# Reading a nanobody interface on a fimbrial protein

The surface covered by this binder was a stretch of neighbouring strands and adjoining loops on a fimbrial protein from Enterobacterales. It offered exposed backbone, small polar residues and a patch of hydrophobic side chains. The binder was a 125-residue nanobody (VHH) that reached this surface mainly through its CDR3 loop.

Target sequence, possibly a single domain of the protein: ALPSAGSTAAATKFTIKLINCPTTVTAASVKFDAESYLGDDSVIKLKQETGVATGVGIQITDDVNTIIPLFTASKTYPLKNGVENSLDFRARYIAKSDTVTTGPANGTAKFTINYN

Starting nanobody: QVQLVESGGGVVQPGRSLRLSCAASGSISNIIIMGWYRQAPGKQRELVASILVADGTTNYADSVKGRFTISRDNSKNTMYLQMNSLKPEDTAVYYCYADVIDVTGDGYLDFYFYWGQGTQVTVSS

Folding the sequences together gives this model.
Amino acid sequence: ALPSAGSTAAATKFTIKLINCPTTVTAASVKFDAESYLGDDSVIKLKQETGVATGVGIQITDDVNTIIPLFTASKTYPLKNGVENSLDFRARYIAKSDTVTTGPANGTAKFTINYN
Amino acid sequence: QVQLVESGGGVVQPGRSLRLSCAASGSISNIIIMGWYRQAPGKQRELVASILVADGTTNYADSVKGRFTISRDNSKNTMYLQMNSLKPEDTAVYYCYADVIDVTGDGYLDFYFYWGQGTQVTVSS
């Protein structure tokens, strides 16, 4: 069975790097798009494949653990001109059922950068 | 694909030590974090410890801090959990896990999570 903590204990950091930022913008936010877990837009549904784990999904937060729902822009991150900008996020597995089965727990999301 | 194989479980008396091993094979270059979960009978799985591959940063459940140490031998692609001062409440099946997150240049996040089969640890007098 997969972890069911629903907590930061399973969180994994990742970074989206922005190069070639438009010179007229000072901030960016990120929107993540994926299939939601049973209508819960705070949870990404796992990729459906043979033997896939059930009862769990993937949740994305910003760098201070605020949940970023699917289809919704994150907080804005300030941008610096003339340098590569790094936007930090976290992802975690979260149990959505009292009955969790073992198996592959893969997923995917499309991300879009919104400049301000 | 990543394969994870645990070893080192067993039956020990309270106060003794065990060292668990998790050997990783397959497409291992993209692993970002590895760690251990445990599951006691009738309980949900809980995170025990984790280690970031890139810089060795560790995280521990409060119940094991000061007693357990996670480490990784990059040359053997093997992660270890040194479990000291074992207590009956540490009795569980221990599972190795690995996370991969891939941020692609074409605007995708790909998540991969892998589990081992588990190894039994029993602490009893």
């Amino acid at each position: 069975a997969l972890p069911s903590a629903g907590s930061t204990a399973a969180a994994t950091k990742f970074t989206i790097k922005l190069i070639n930022c438009p010179t007229t913008v000072t901030a960016a936010s990120v929107k993540f798009d994926a299939e939601s877990y049973l209508g819960d837009d705070s949870v990404i549904k796992l990729k459906q494949e043979t033997g896939v784990a059930t009862g769990v999904g993937i949740q994305i937060t910003d760098d201070v653990n605020t949940i970023i729902p699917l289809f919704t822009a994150s907080k804005t991150y300030p941008l610096k001109n003339g340098v590569e900008n790094s936007l930090d996020f976290r992802a975690r597995y979260i149990a959505k059922s009292d009955t969790v089965t073992t198996g592959p727990a893969n997923g995917t999301a499309k991300f879009t950068i919104n400049y301000n | 694909q990543v394969q994870l194989v645990e070893s080192g479980g067993g039956v020990v008396q309270p106060g003794r030590s065990l060292r668990l091993s998790c050997a990783a094979s397959g497409s291992i270059s993209n692993i970002i974090i590895m760690g251990w979960y445990r599951q006691a009978p009738g309980k949900q799985r809980e995170l025990v410890a984790s280690i970031l591959v890139a810089d060795g940063t560790t995280n521990y459940a409060d119940s094991v801090k000061g007693r357990f140490t996670i480490s990784r031998d990059n040359s053997k692609n093997t992660m270890y959990l040194q479990m000291n001062s074992l207590k009956p409440e540490d009795t569980a099946v221990y599972y190795c896990y690995a996370d991969v997150i891939d941020v692609t240049g074409d605007g995708y996040l790909d998540f991969y999570f892998y589990w081992g089969q588990g190894t039994q640890v029993t602490v009893s007098s």

Every structure and outcome described here came from a model's prediction, and none was measured in a laboratory. Residues are numbered sequentially along each chain, not by an antibody scheme. Both chains began with a G107 and an F111, so the owner of each residue matters. Each round made one substitution in the template, the best design up to that point.

## 1. G107H

The binder's G107, in CDR3, made a backbone-to-backbone hydrogen bond with the target's F111, a strand residue. Replacing it with histidine was predicted to weaken binding greatly, and the starting design remained the template.

The model could not place the variant with confidence, so no new contacts could be read. Glycine fits tight spaces and adopts backbone angles that other residues resist, and either property might have mattered.

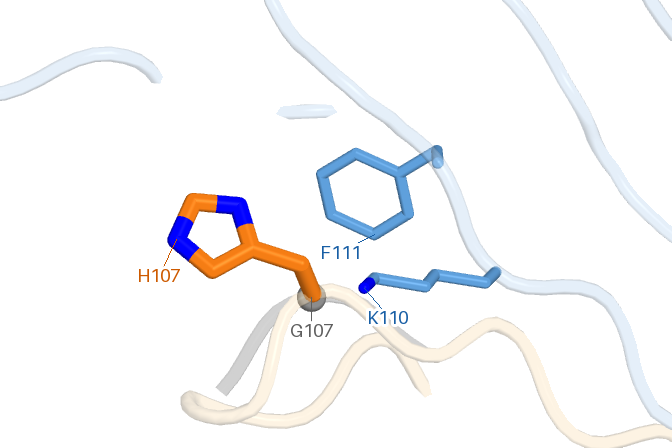
G107H is shown near target K110 and F111, with the old residue in gray, the new side chain in orange and the target's residues in blue. These views use one predicted model apiece and draw its polar contacts as dashes; the text counts only contacts that most of the models share.

## 2. F111Q

The binder's F111, also in CDR3, lay against target I44, I58, I60, A91 and G107, and paired its backbone with that glycine. With glutamine in its place, the design was far less likely to bind, by the model, and the substitution was dropped.

No reliable pose emerged. A polar amide was probably a poor replacement for an aromatic ring among such hydrophobic neighbours.

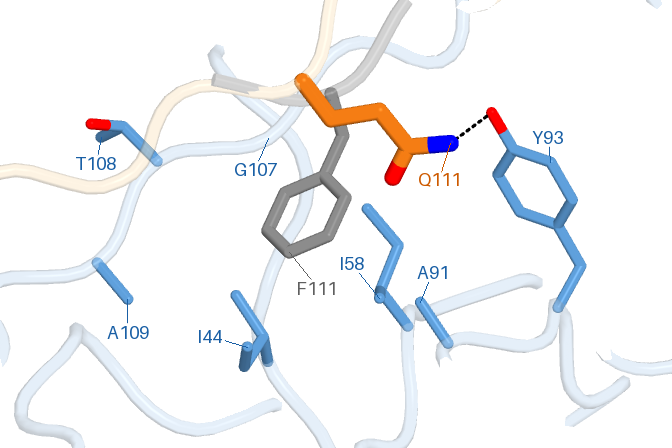
F111Q is shown with target residues including I44, I58, A91 and G107.

## 3. G107L

Leucine was tried in place of the binder's G107, the backbone partner of target F111. The modelled interface deteriorated sharply, and the template kept its glycine.

The pose was again uncertain. Since an aliphatic side chain fared as poorly as histidine, polarity seemed an unlikely cause.

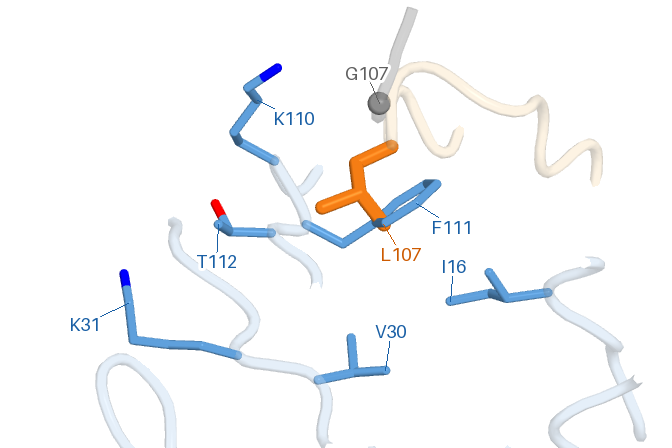
G107L, laid onto the earlier design's pose, is shown with target residues including I16, V30, K110 and F111.

## 4. G107W

Tryptophan, the largest residue, replaced the same binder glycine opposite target F111. Predicted binding fell steeply, leaving the template unchanged.

The model found no placement it could trust. The result was consistent with a site that lacked room or needed glycine's flexibility, but could not distinguish the two.

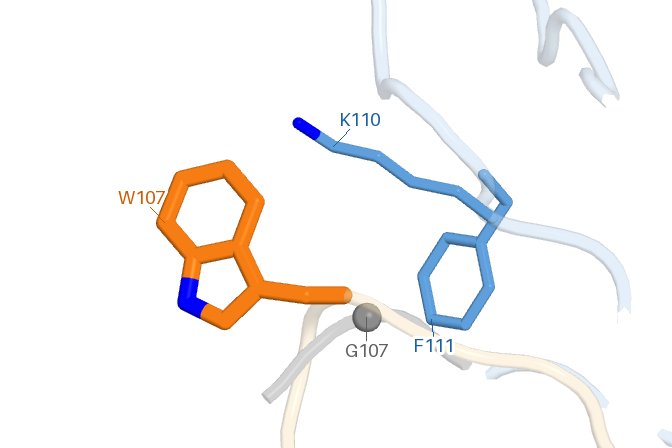
G107W is shown beside target K110 and F111.

## 5. I32M

The binder's I32, in CDR1, rested on target T12 and was changed to methionine. This design was far more likely to bind, by the model, and became the template.

M32 kept the contact with T12 and also reached target A91 and Y93. The pose shifted, bringing binder I33 onto target Y93, framework L47 onto target T102, and CDR2's L52 onto target A9. Binder L109 lost its backbone hydrogen bond to target T108, and binder F113 left Y93. Methionine's longer, unbranched chain probably bridged a gap that isoleucine could not span.

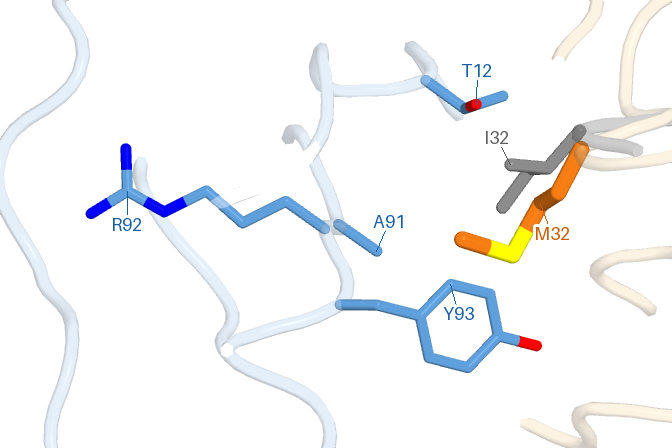
I32M is shown with target T12, A91, R92 and Y93, the old binder laid onto the new pose.

## 6. G107A

Alanine added just a methyl group to the binder's G107, which still paired with target F111. The substitution was predicted to weaken binding markedly and was not kept.

A107 retained the backbone bond. Binder L109 regained its bond to target T108, while binder A54 lost contact with target A10. These small changes did not explain so large a drop. Together with the bulkier replacements, the result suggested a need for glycine itself, perhaps for its backbone geometry.

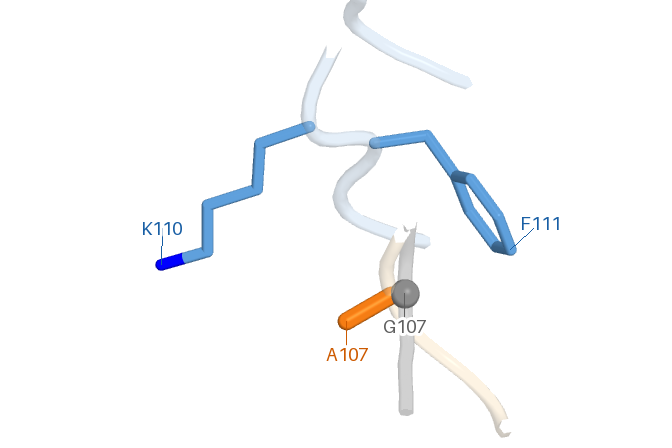
G107A is shown next to target K110 and F111.

## 7. I31L

The binder's I31, in CDR1, only grazed target T12. When its isomer leucine was substituted, the modelled interface deteriorated, so isoleucine stayed.

L31 made equally little contact with T12, and binder L109 recovered its backbone bond to target T108. The contacts offered no explanation, although isoleucine's branching close to the backbone may have helped shape CDR1.

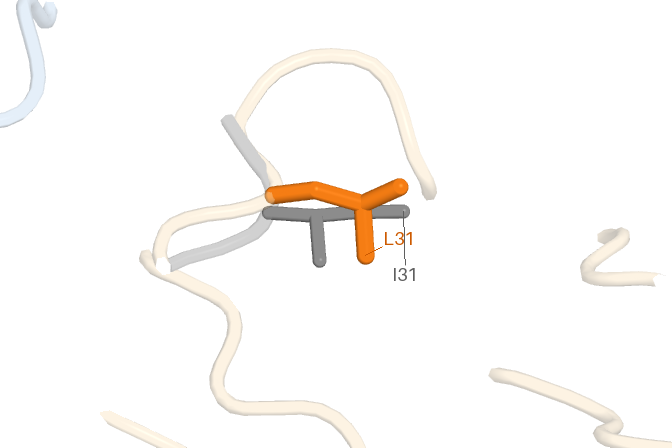
I31L is shown with no target residue near enough to be drawn.

## 8. Y112I

The binder's Y112, in CDR3, brushed against N106 in a target loop. Exchanging it for isoleucine was predicted to strengthen binding greatly, and the template now carried both I32M and Y112I.

I112 itself still had only marginal contact with N106. The gains lay elsewhere, as binder Y37 settled against target T102 and binder D99 against target Y93. The effect was therefore probably indirect. Isoleucine favors an extended backbone and may have helped CDR3 lie along the target's strand.

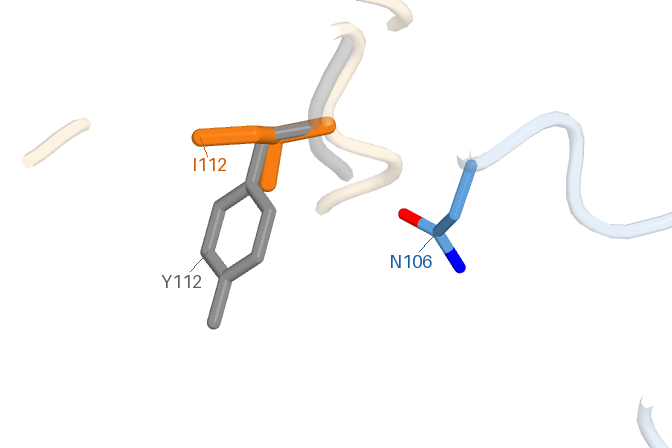
Y112I is shown beside target N106.

## 9. I31H

Histidine replaced the binder's I31, at the fringe of target T12. By the model, the variant was less likely to bind, and it was set aside.

The pose moved, and H31 lay against target F14. Binder I33 gained target A10 and T12, and binder D55 formed a salt bridge with target K13. However, binder M32 lost its hold on target T12, A91 and Y93, which apparently outweighed those gains. As with leucine, removing isoleucine may have disturbed the shape of CDR1.

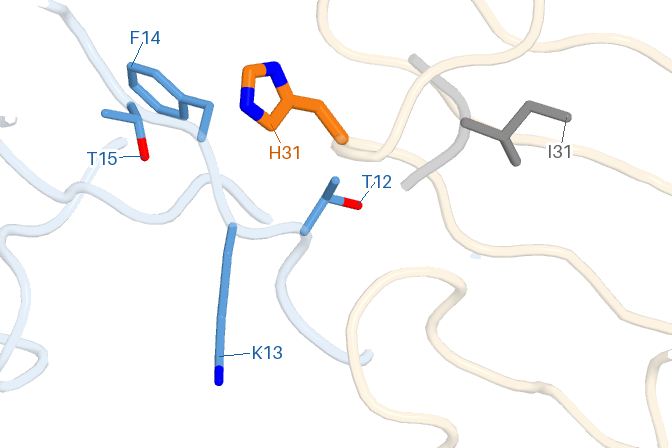
I31H is shown with target T12, K13, F14 and T15, the old binder laid onto the new pose.

## 10. I33V

The binder's I33, in CDR1, leaned on target Y93 and was shortened to valine. Predicted binding was essentially unchanged, and the template retained I33.

V33 still reached Y93, suggesting that the extra carbon of isoleucine contributed little.

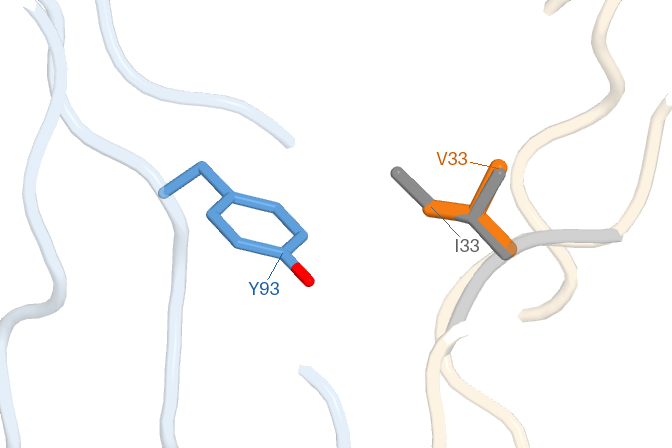
I33V is shown against target Y93.

## 11. F113R

The binder's F113, in CDR3, covered G103 and P104 in a target loop and made a backbone hydrogen bond to target N106. With arginine there, the modelled interface improved, and F113R joined the template.

R113 kept the bond to N106 and traded the ring's packing for a hydrogen bond to the backbone of target G103. Binder Y37 lost its own bond to that backbone and its contact with target T102, and binder N59 left target A1. A long hydrogen-bond donor plausibly suited the loop's exposed backbone well enough to offset these losses.

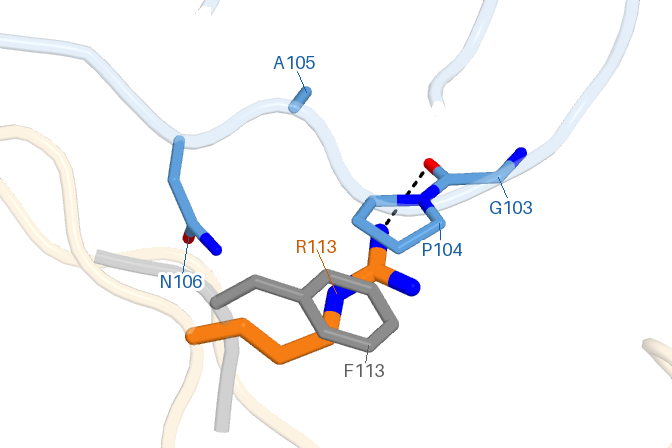
F113R is shown with target G103, P104, A105 and N106.

## 12. M32N

The binder's M32, spanning target T12, A91 and Y93, was replaced by asparagine. The design became much less likely to bind, by the model, and methionine was kept.

N32 touched only T12. Binder F111 gained target I60, but binder I33, L47 and L52 lost target Y93, T102 and A9, respectively. These were the contacts that had arrived with methionine, so the shorter polar side chain seemed unable to support that pose.

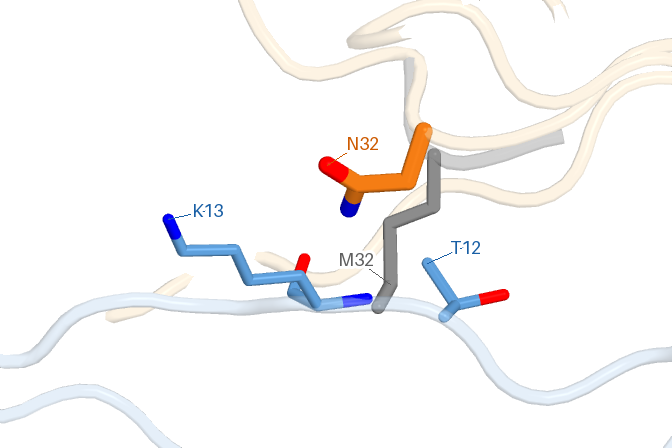
M32N is shown with target T12 and K13, the old binder laid onto the new pose.

## 13. M32S

Serine was next to replace the binder's M32 at target T12, A91 and Y93. A large loss of binding was predicted, and the template stood.

S32 reached T12 alone, and the same contacts of binder I33, L47 and L52 disappeared, although binder L109 regained its bond to target T108. Isoleucine, asparagine and serine had all fallen short of target A91 and Y93, which pointed to reach as methionine's advantage.

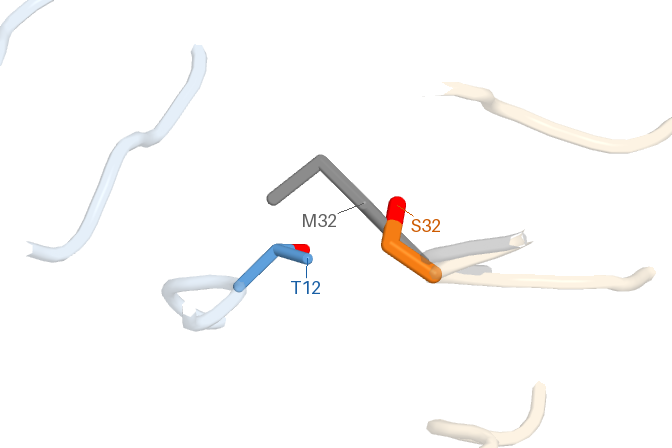
M32S is shown with target T12, the old binder laid onto the new pose.

## 14. F111G

The binder's F111 now nestled against target I58, A91 and G107, still pairing with that glycine's backbone. When it was cut back to glycine, the modelled interface deteriorated severely, so phenylalanine remained.

G111 preserved the pairing and added a backbone bond to target K47, but the ring's packing vanished. Binder L52 moved from target A10 to Y93, and binder D99 engaged target N106, while binder R113 lost its bonds to target G103 and N106. As with glutamine, the likely cost was leaving the hydrophobic pocket without a suitable occupant.

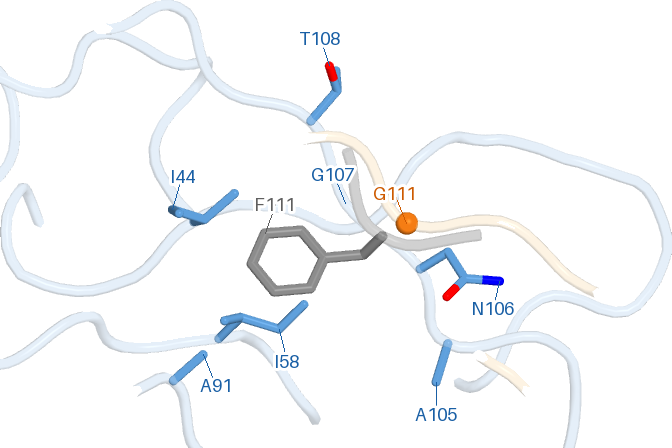
F111G is shown with target residues including I44, I58, A91 and G107.

## 15. T104W

The binder's T104, in CDR3, lay at the very edge of target F111. Tryptophan there left the design about as likely to bind, by the model, and was not adopted.

W104 scarcely met the target either, and binder L109 lost contact with target I60. The position probably faced mostly solvent, where extra bulk had little to offer.

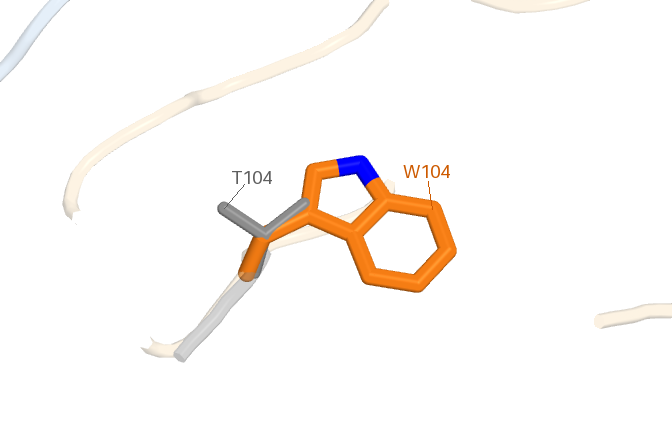
T104W is shown with no target residue close enough to appear.

## What the predictions favor for this target

The best design was the template from round 11, carrying I32M, Y112I and F113R. Its interface was modelled with confidence, and it was predicted to be far more likely to bind than the starting nanobody.

Final sequence: QVQLVESGGGVVQPGRSLRLSCAASGSISNIMIMGWYRQAPGKQRELVASILVADGTTNYADSVKGRFTISRDNSKNTMYLQMNSLKPEDTAVYYCYADVIDVTGDGYLDFIRYWGQGTQVTVSS

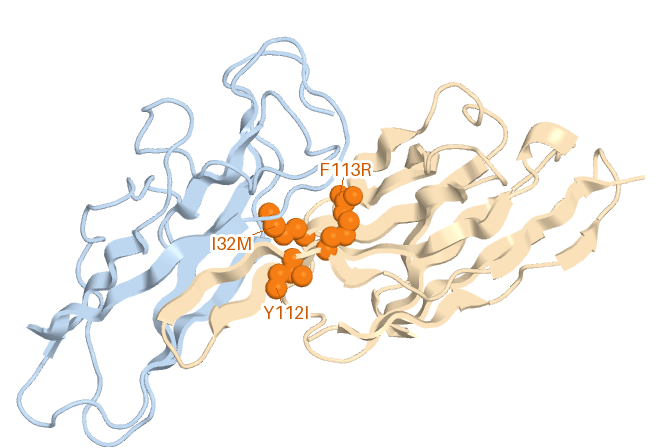
The whole final complex is shown with the target in pale blue, the binder in pale orange and the side chains that differ from the start as orange spheres.

The predictions favored a CDR3 lying along the target's strand from G107 to F111, paired to it through the backbones of binder G107, L109 and F111. Binder position 107 called for glycine, and position 111 for a large hydrophobic side chain, here phenylalanine, against target I58 and A91. Binder I101, V103 and L109 covered further hydrophobic surface around target F14, I16, F32 and I60, but were never varied.

Around that core, the model preferred a long, flexible, nonpolar side chain at binder 32 to reach target A91 and Y93. It also favored isoleucine over tyrosine at binder 112, and arginine over phenylalanine at binder 113, beside the backbone of target G103. Valine at binder 33 and tryptophan at binder 104 were tolerated without predicted benefit.

The changes to avoid, by these predictions, were adding a side chain at binder 107, removing the ring at 111, placing a short polar residue at 32, and exchanging I31 for leucine or histidine. New hydrogen bonds or salt bridges did not make up for lost hydrophobic packing at binder 32 or 111.